Q: Which part of the target does this antibody cover? The target is a DUF7674 family protein from Flavobacterium sp., and the binder is an Fv, a heavy and a light variable domain.
Target: MKNQITNVYKQAERLAAITKTAIILGNITRAKKCLSVAESLFVSGTKETQNAITNVYVFSISQFIELR
Starting binder: VH: EVQLQQSGPELVKPGASVKISCKASGYTFTDYQMNWVKQSHGKSLEWIGDIDPEDGETSYNQKFKARATLTVDKSSSTAYMELRSLTSEDSAVYYCVKMNNMDPDDKSVEVWGTGTTVTVSS VL: DIVMTQSPASLAVSLGQRATISCRASKSLLDDGLQLAHWYQQKPGQPPKLLIYLASHLYSGVPVRFSGSGSGTDFTLNIHPVEEEDVATYYCQHRQAGSVTFGSGTKLEIK

This is the structural model for those sequences.
Amino acid sequence: MKNQITNVYKQAERLAAITKTAIILGNITRAKKCLSVAESLFVSGTKETQNAITNVYVFSISQFIELR
Amino acid sequence: EVQLQQSGPELVKPGASVKISCKASGYTFTDYQMNWVKQSHGKSLEWIGDIDPEDGETSYNQKFKARATLTVDKSSSTAYMELRSLTSEDSAVYYCVKMNNMDPDDKSVEVWGTGTTVTVSS
Amino acid sequence: DIVMTQSPASLAVSLGQRATISCRASKSLLDDGLQLAHWYQQKPGQPPKLLIYLASHLYSGVPVRFSGSGSGTDFTLNIHPVEEEDVATYYCQHRQAGSVTFGSGTKLEIK
């Protein structure tokens, strides 16, 4: 149980990092695909996956956009 | 194998338009922006713009924005660049480019098209 | 708009020696810890080929005798040792959303 929860939060962190890097590099198609992956995970995910997307991914991306 | 096959050479008169095609194969066409680059006589490279093949969203170099139009046909995995109101300064080789994402976590390859020579002469 | 100024315009180097090519950006290319400068090689009759991305990362399949360095506004491509197959024109590039800019090129010849 603990390993699955840690894996989901780590996956959300990684997806956020990939998304931010794509934006910085001007890879808009890749960034939009990353956002679509996050949306799919939220829509079809477990409660733990939904929490990871909201609390890690969305929070990280929102902070990144605000600081730019 | 990723390939970008461009249409053949064009000889056109000043004031005319040209539309160049770029057929992609060997990768998922809608996953990567398609870029267009001009090169005059082995001189400097100039980026014309890019297009997102999924939704058709474009960005243009301001120098070309008034005269260039980028489009895609998703069903044939083909990108197009139209350049209008041609002058002799438009004589160049034009490339479509699937650029590398330049991201350590993306192992995609960068591929340049076969090139299309446009010659504008009176 | 970012301007990429390359120097020298041409360079002649003896086989086995070091070639050093410089690129200066009109403003810092640092964004969130990434140096947004890249290097291309173009041989006659061929499209450009990516060598170095993000200032110092060697693109897959590129020989280790190519290396890149620099930060902010000043970037350098090094070729050591220079071989006959390195005769080409080299371009630096900056890339961001909505903007791609190339340097004017440096032609490398064997002395």
């Amino acid at each position: 149980m603990k390993n699955q929860i840690t894996n989901v939060y780590k996956q959300a962190e990684r997806l956020a990092a990939i998304t931010k890097t794509a934006i910085i590099l001007g890879n808009i198609t890749r960034a939009k695909k990353c956002l679509s992956v996050a949306e799919s995970l939220f829509v079809s995910g477990t409660k733990e996956t939904q929490n990871a997307i909201t609390n890690v991914y969305v929070f990280s991306i929102s902070q990144f956009i605000e600081l730019r | 194998e990723v390939q970008l096959q461009q249409s053949g050479p064009e000889l056109v008169k000043p004031g005319a338009s040209v539309k160049i095609s770029c057929k992609a194969s060997g990768y998922t066409f809608t996953d990567y922006q398609m870029n267009w680059v001009k090169q005059s006589h082995g001189k400097s490279l100039e980026w014309i713009g890019d297009i997102d093949p999924e939704d058709g969203e474009t960005s243009y170099n301001q120098k070309f924005k008034a005269r260039a139009t980028l489009t895609v046909d998703k069903s044939s995995s083909t990108a197009y660049m139209e350049l209008r109101s041609l002058t002799s300064e438009d004589s160049a080789v034009y490339y479509c480019v699937k650029m590398n994402n330049m991201d350590p976590d993306d192992k995609s390859v960068e591929v340049w098209g076969t090139g299309t020579t446009v010659t504008v002469s009176s | 708009d970012i301007v990429m100024t390359q120097s020298p315009a041409s360079l002649a180097v003896s086989l086995g020696q070091r070639a050093t090519i410089s690129c200066r950006a009109s403003k810092s290319l640092l964004d969130d810890g990434l140096q947004l400068a890249h290097w291309y090689q173009q041989k006659p009759g061929q499209p450009p080929k990516l060598l170095i991305y993000l200032a110092s990362h060697l693109y897959s399949g590129v020989p280790v005798r190519f290396s890149g360095s620099g930060s902010g506004t000043d970037f350098t491509l090094n070729i050591h040792p220079v071989e006959e197959e390195d005769v080409a024109t080299y371009y630096c590039q900056h890339r961001q959303a909505g903007s791609v800019t190339f340097g004017s090129g440096t032609k490398l010849e064997i002395k």

A: It covers a mostly helical surface rich in positive charge: R14, K20, R30, K32 and K33, with R68 at the edge. Between these lie greasy patches (I18, I24, L25, I28, F64) and a short loop at G26 and N27. The starting heavy chain sets acids against the lysines and arginines, while the light chain rests mainly on I24. Binder residues carry H: or L: and are numbered straight along each chain; target residues have no prefix. Structures and outcomes here are all computed, not measured, and real binding may differ.

Q: Tell me if L:Q35N compromises binding. L:Q35 has no steady contact with the target.

A: No, binding is predicted to stay intact, and the best design so far is still the starting one. L:N35 makes no steady contact either. Exchanging one polar amide for a slightly shorter one, away from the target, probably changes little.

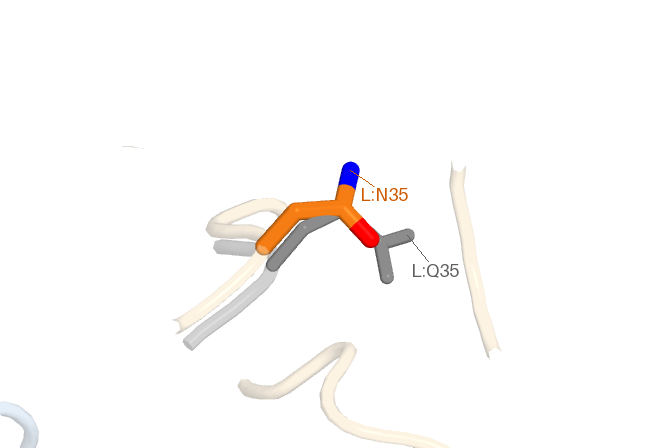
Close-up of L:Q35N, with the old side chain gray and the new one orange; no target residue is close enough to be drawn. Dashes in these pictures mark polar contacts in a single prediction; some don't hold up in repeat predictions, and the text doesn't count them.

Q: What consequence does H:E54I + H:D105L have for binding? H:E54 forms a salt bridge with K33, and H:D105 forms one with R14 and packs against it.

A: Binding is predicted to become far weaker, so neither substitution is kept. The model no longer places the variant with confidence, which leaves no new contacts to read. Greasy side chains now stand where two acids faced a basic surface, a likely cost, though the pair can't show which one matters more.

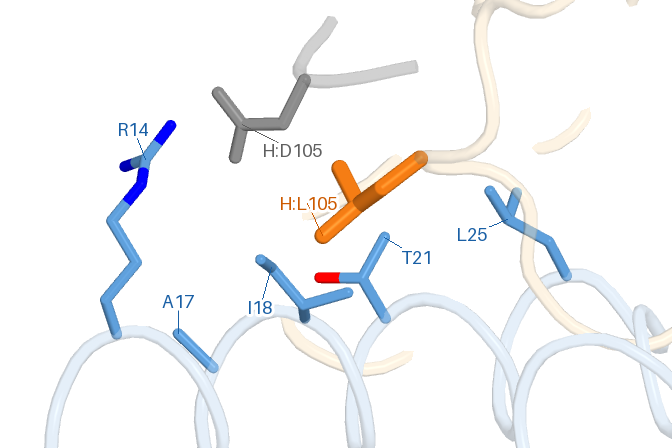
H:D105L, with the variant laid onto the earlier design's pose, near R14, A17, I18, T21 and L25.

Q: Is the H:V109T + L:A97K variant worth synthesizing if my goal is tighter binding? H:V109 has no steady contact, and L:A97 only grazes G26.

A: Probably not; predicted binding is about the same, and the best design so far stands. L:K97 gains a backbone-to-backbone H-bond with I24 and packs on G26 and I28, while H:T109 still touches nothing steadily. Elsewhere, H:E54 loses its salt bridge with K33 and L:L34 its packing on I24, so gains and losses may cancel.

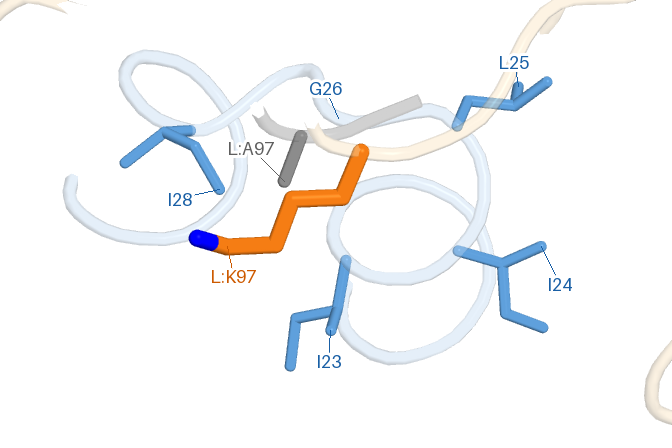
L:A97K beside I23, I24, L25, G26 and I28 of the target.

Q: Is binding to the target preserved in the H:E54D + H:D55Y variant? H:E54 pairs with K33, and H:D55 with K32.

A: Preserved and improved, according to the prediction, and both substitutions carry forward into a new best design. The contacts don't readily explain it: H:D54 holds nothing steadily, and H:Y55 lightly touches K32. L:A97 does gain a backbone-to-backbone H-bond with I24. An aromatic ring can sit well against a lysine, which may help, but the pair doesn't show which substitution deserves credit.

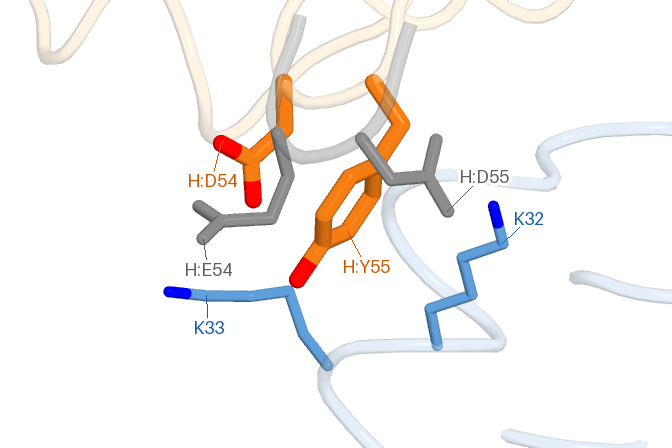
H:E54D and H:D55Y with the target's K32 and K33.

Q: Tell me if H:D50L + L:D32I compromises binding. H:D50 just brushes G26, and L:D32 packs on I24 and F64.

A: Yes, badly, by prediction; both are dropped. The modelled pose shifts. L:I32 packs on K20, T21 and I24, but H:L50 has no steady contact, and H:Q33 loses its H-bond to the backbone of T29 and its packing on N27. Those losses probably outweigh the added greasy contact, though which substitution triggers the shift is unclear.

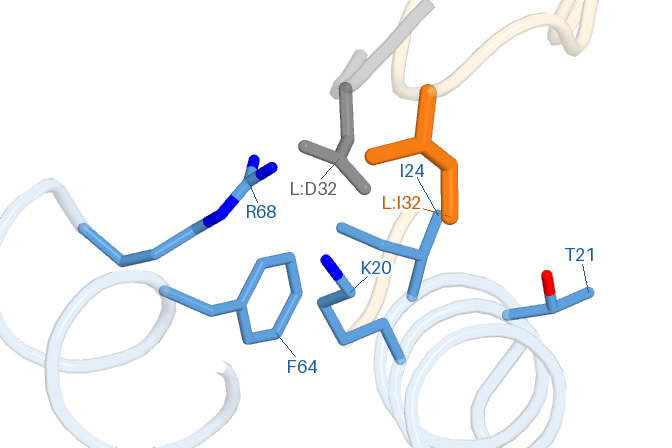
L:D32I near K20, T21, I24, F64 and R68.

Q: What consequence does H:D103Y + H:D106I have? In the best design so far, H:D103 forms salt bridges with R14 and R30, and H:D106 forms one with R30.

A: Binding is expected to become far weaker, and the best design so far is unchanged. No reliable pose emerges. Two negative charges facing arginines vanish together, which is the likely reason, but their shares can't be separated.

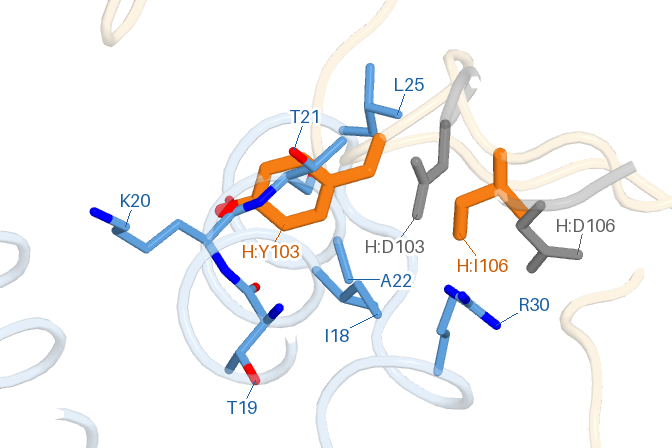
H:D103Y and H:D106I, laid onto the earlier design's pose, with I18, T19, K20, T21, A22, L25 and R30 drawn.

Q: Is the L:L34R + L:A97F variant worth synthesizing for tighter binding? L:L34 packs on T21, and L:A97 shares a backbone-to-backbone H-bond with I24.

A: No, it probably binds much worse, so both are set aside. Again the model finds no pose it trusts. Arginine at L:34 adds positive charge facing an already positive surface, a plausible penalty. The part played by the bulky ring at L:97 is uncertain; lysine there was tolerated.

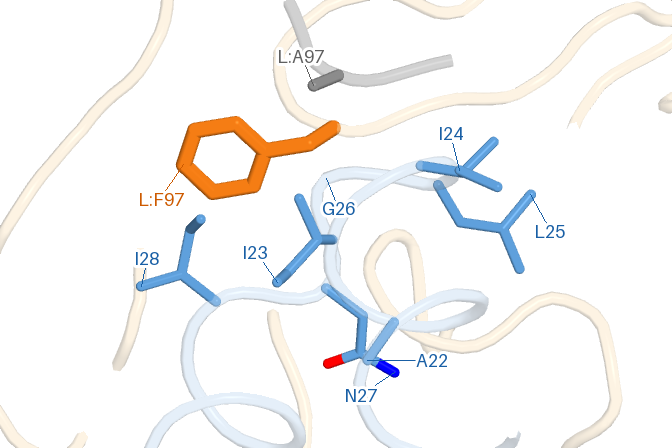
L:A97F, laid onto the earlier design's pose, beside A22, I23, I24, L25, G26, N27 and I28.

Q: Is binding preserved in the H:Y32W + H:D52N variant? H:Y32 grazes T29, while H:D52 has an H-bond to T29 and a salt bridge with K32.

A: No, it's predicted to be reduced, and neither substitution is kept. H:N52 only skims I28, and H:W32 has no steady contact. Asparagine is neutral and can't form the salt bridge with K32, which probably hurts, though the tryptophan came along too.

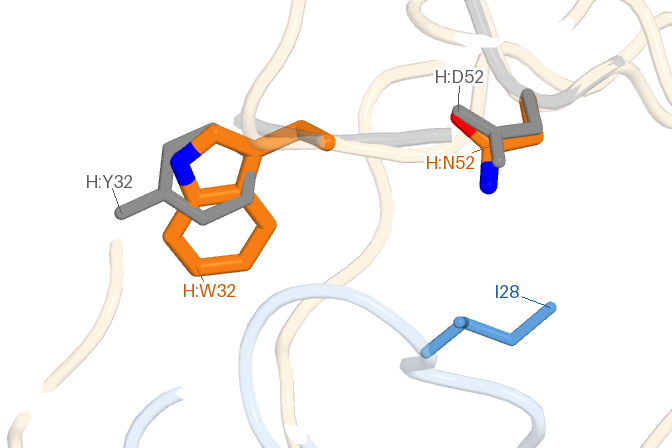
H:Y32W and H:D52N near I28, with the old binder laid onto the new pose.

Q: Tell me if H:Q33I + H:D52F compromises binding. The side chain of H:Q33 has H-bonds to the backbone of G26 and T29 and packs on N27 and I28; H:D52 holds T29 and K32 as before.

A: Yes, the prediction is weaker binding, and the best design so far stays. H:I33 packs on G26 and I28, and H:F52 on I28. Greasy side chains can't replace the lost H-bonds and salt bridge, a likely reason for the drop, even though H:D54 now pairs with K32.

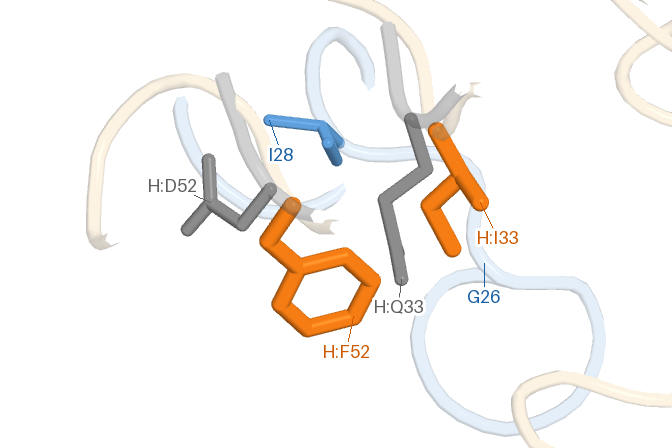
H:Q33I and H:D52F against G26 and I28, with the old binder laid onto the new pose.

Q: What consequence does H:N101D have for binding? H:N101 has an H-bond to N27 and packs on R30.

A: Essentially none; predicted binding is about the same, and the substitution isn't carried forward. H:D101 keeps both contacts and adds a salt bridge with R30. That arginine already has acidic partners in H:D103 and H:D106, so another may bring little.

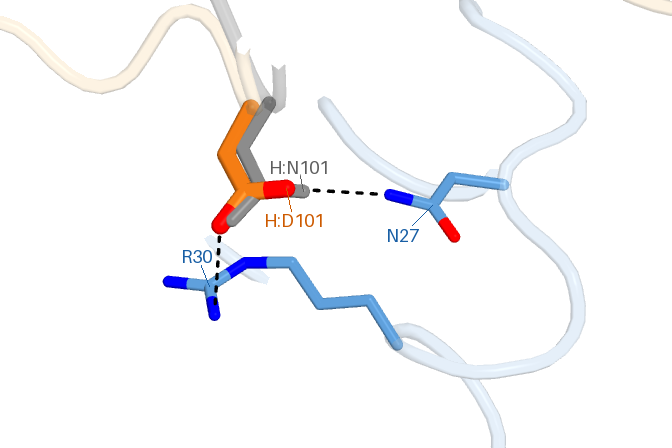
H:N101D with N27 and R30.

Q: Is the H:Q33Y + H:D103I variant worth synthesizing? H:Q33 H-bonds to the loop backbone, and H:D103 pairs with R14 and R30.

A: No, it is expected to bind far worse, and both are rejected. The model offers no dependable pose. Isoleucine removes the charge that faces two arginines, a probable cost; whether the larger tyrosine adds to it can't be told from the pair.

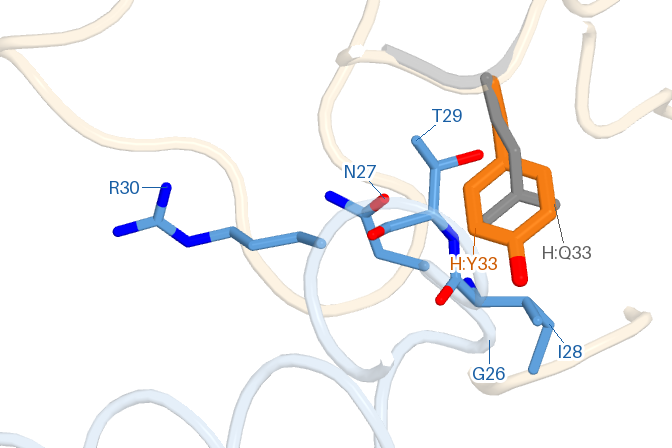
H:Q33Y, laid onto the earlier design's pose, near G26, N27, I28, T29 and R30.

Q: Is binding preserved in the H:D103E variant? It is the same residue with the same two arginine partners, now replaced by a longer acid.

A: Preserved and improved, by prediction, and H:E103 joins the best design so far. It keeps the salt bridge with R30 and packs on I18, but gives up R14; H:D106 also loses its salt bridge with R30. As a lone substitution, it earns the credit. Glutamate keeps the charge and has a longer chain, which probably lets it use the greasy neighbor too.

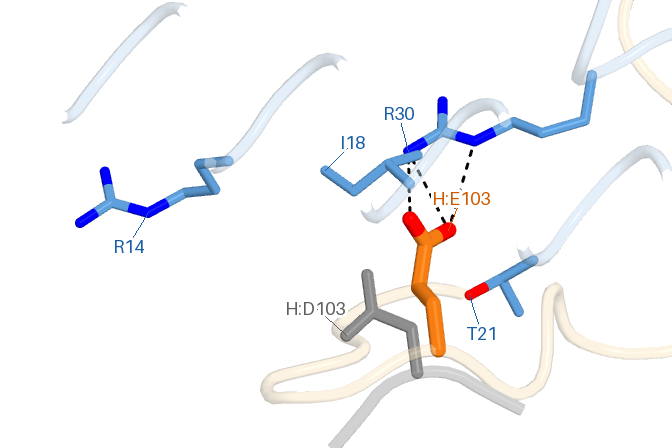
H:D103E among R14, I18, T21 and R30.

Q: Tell me if H:Y32R + H:D52I compromises binding. H:Y32 still grazes T29, and H:D52 still holds T29 and K32.

A: Yes, binding is predicted to be weaker, and neither is kept. The pose shifts: the side chain of H:R32 gains an H-bond to the backbone of G26, and H:I52 packs on I28. Isoleucine can't form the salt bridge with K32, which probably costs more than the new contacts return, though the two substitutions aren't separated.

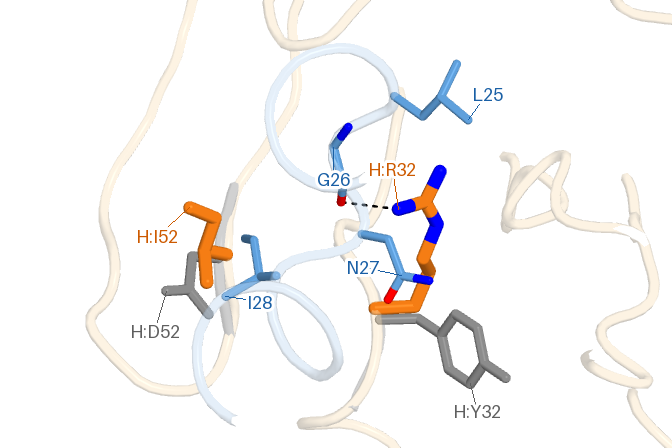
H:Y32R and H:D52I near L25, G26, N27 and I28, with the old binder laid onto the new pose.

Q: What consequence does L:S56Y + L:Y59E have? Neither L:S56 nor L:Y59 touches the target steadily.

A: Binding is predicted to become stronger, and both enter the best design so far. Neither new residue makes steady contact. Elsewhere, H:Q33 gains an H-bond to T29, H:D54 a salt bridge with K33, and H:M99 packing on N27. How the substitutions would cause this isn't clear from the contacts. An extra negative charge may suit a basic target, but that is a tentative idea.

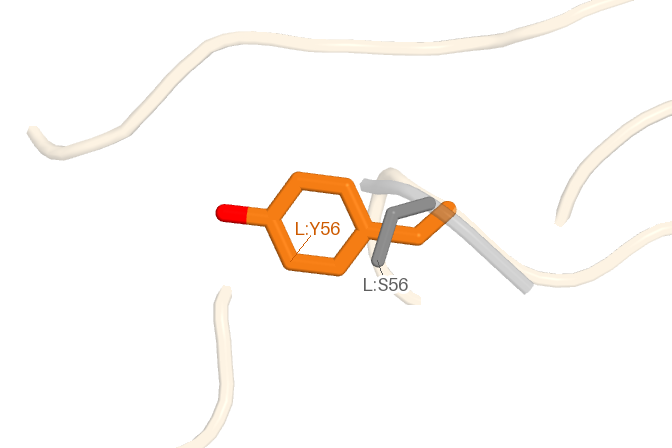
L:S56Y in close-up, with no target residue close enough to be drawn.

Q: Is the H:Y55H variant worth synthesizing for tighter binding? H:Y55 now packs on K32.

A: Probably not; predicted binding looks about the same, so tyrosine stays. H:H55 also packs on K32. Both side chains are aromatic, which may be why one can stand in for the other.

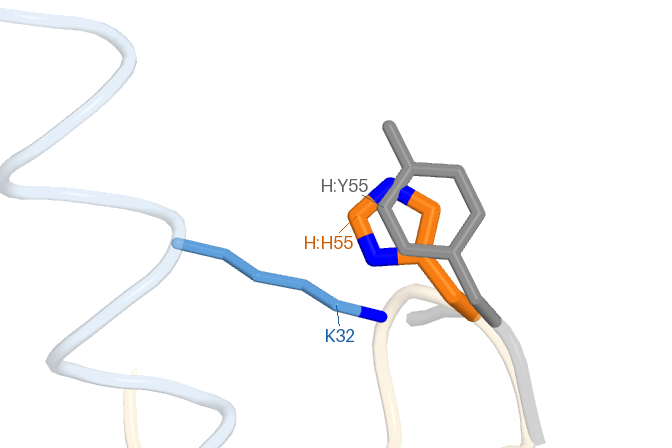
H:Y55H beside K32 of the target.

Q: Is binding preserved in the H:E103V + L:D32S variant? H:E103 packs on I18 and pairs with R30; L:D32 packs on I24 and F64.

A: No, it's predicted to be reduced, and both are dropped. H:V103 still packs on I18 but has no charge for R30, a likely part of the loss. L:S32 only grazes I24, F64 and R68, and H:N101 loses its H-bond to N27. The pair leaves the blame shared.

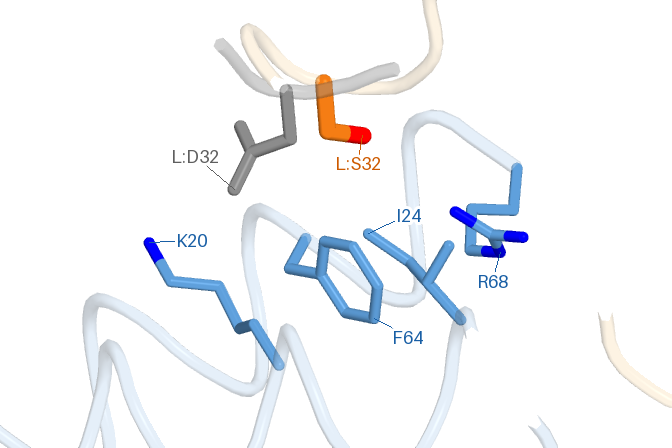
L:D32S near K20, I24, F64 and R68.

Q: Tell me if L:D32W + L:Q96I compromises binding. L:D32 packs on I24 and F64, and L:Q96 brushes I24, L25 and G26.

A: No, binding is predicted to be about the same, and the best design so far remains. L:W32 packs more widely, on K20, I24, F64 and L67, while L:I96 brushes the same residues as before. The larger greasy contact may merely offset the lost negative charge.

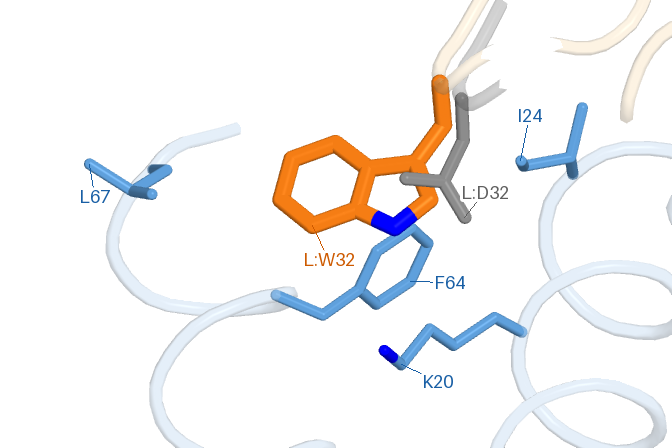
L:D32W with K20, I24, F64 and L67.

Q: What consequence does H:D105H have? H:D105 forms a salt bridge with R14.

A: Little or none; binding is predicted to be about the same, and the aspartate stays. H:H105 only grazes R14. That salt bridge may therefore contribute little by itself in this design.

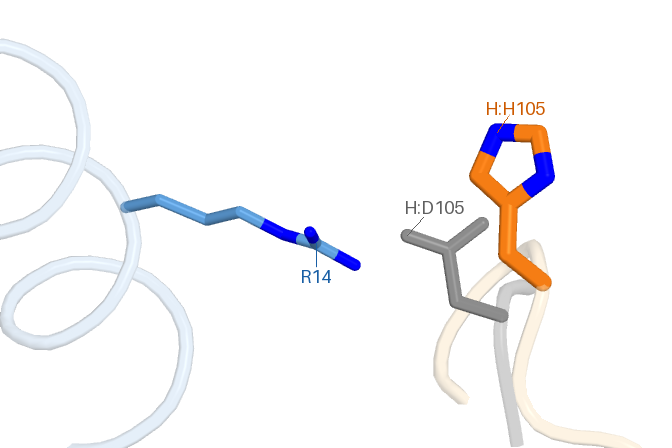
H:D105H and the target's R14.

Q: Which design is the overall best?

A: The one carrying H:E54D, H:D55Y, H:D103E, L:S56Y and L:Y59E. It is predicted to bind far better than the starting design, with a confidently modelled interface, but whether it really binds is unknown.
Best design: VH: EVQLQQSGPELVKPGASVKISCKASGYTFTDYQMNWVKQSHGKSLEWIGDIDPDYGETSYNQKFKARATLTVDKSSSTAYMELRSLTSEDSAVYYCVKMNNMEPDDKSVEVWGTGTTVTVSS VL: DIVMTQSPASLAVSLGQRATISCRASKSLLDDGLQLAHWYQQKPGQPPKLLIYLAYHLESGVPVRFSGSGSGTDFTLNIHPVEEEDVATYYCQHRQAGSVTFGSGTKLEIK

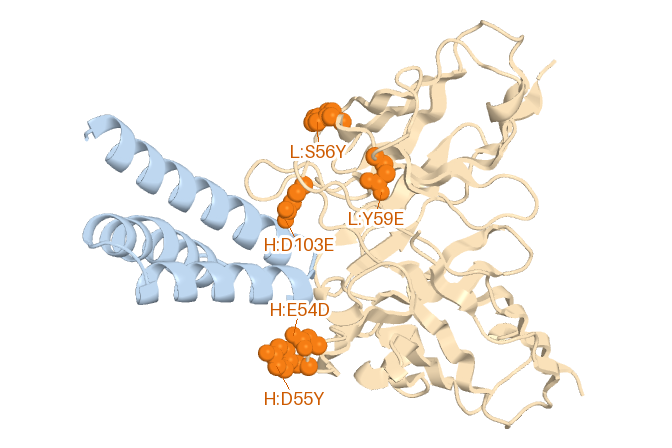
The whole complex, target pale blue and binder pale orange, with the side chains that differ from the start as orange spheres.

Q: So what does this target want from a binder?

A: The predictions favor acids set against its basic residues, above all in the heavy chain. At H:103, a long acid that reaches R30 and I18 does best: glutamate beats aspartate in a clean comparison, and every uncharged replacement sits in a losing pair. H:52 favors aspartate, for T29 and K32; asparagine, phenylalanine and isoleucine all came with weaker predictions, though always beside a second substitution. H:33 favors glutamine, whose polar side chain can H-bond to the loop backbone; isoleucine and tyrosine appear only in losing pairs.

An aromatic residue suits H:55, against K32, with tyrosine and histidine about equal. Aspartate at H:54 arrived with that tyrosine, so its own value is unproven. H:101 accepts asparagine or aspartate. H:105 tolerates histidine, but leucine appeared in a pair that failed badly.

In the light chain, L:34 and L:36 offer greasy contact, and L:32 accepts aspartate or tryptophan. Small alanine at L:97 works, and lysine is tolerated. The L:56 and L:59 changes help as a pair, for reasons the contacts leave open.

What to avoid is stripping acids that face arginines and lysines, especially two at once, or trading polar side chains at the loop for greasy ones. Arginine at L:34 is also a doubtful choice, though it was tried only alongside phenylalanine at L:97.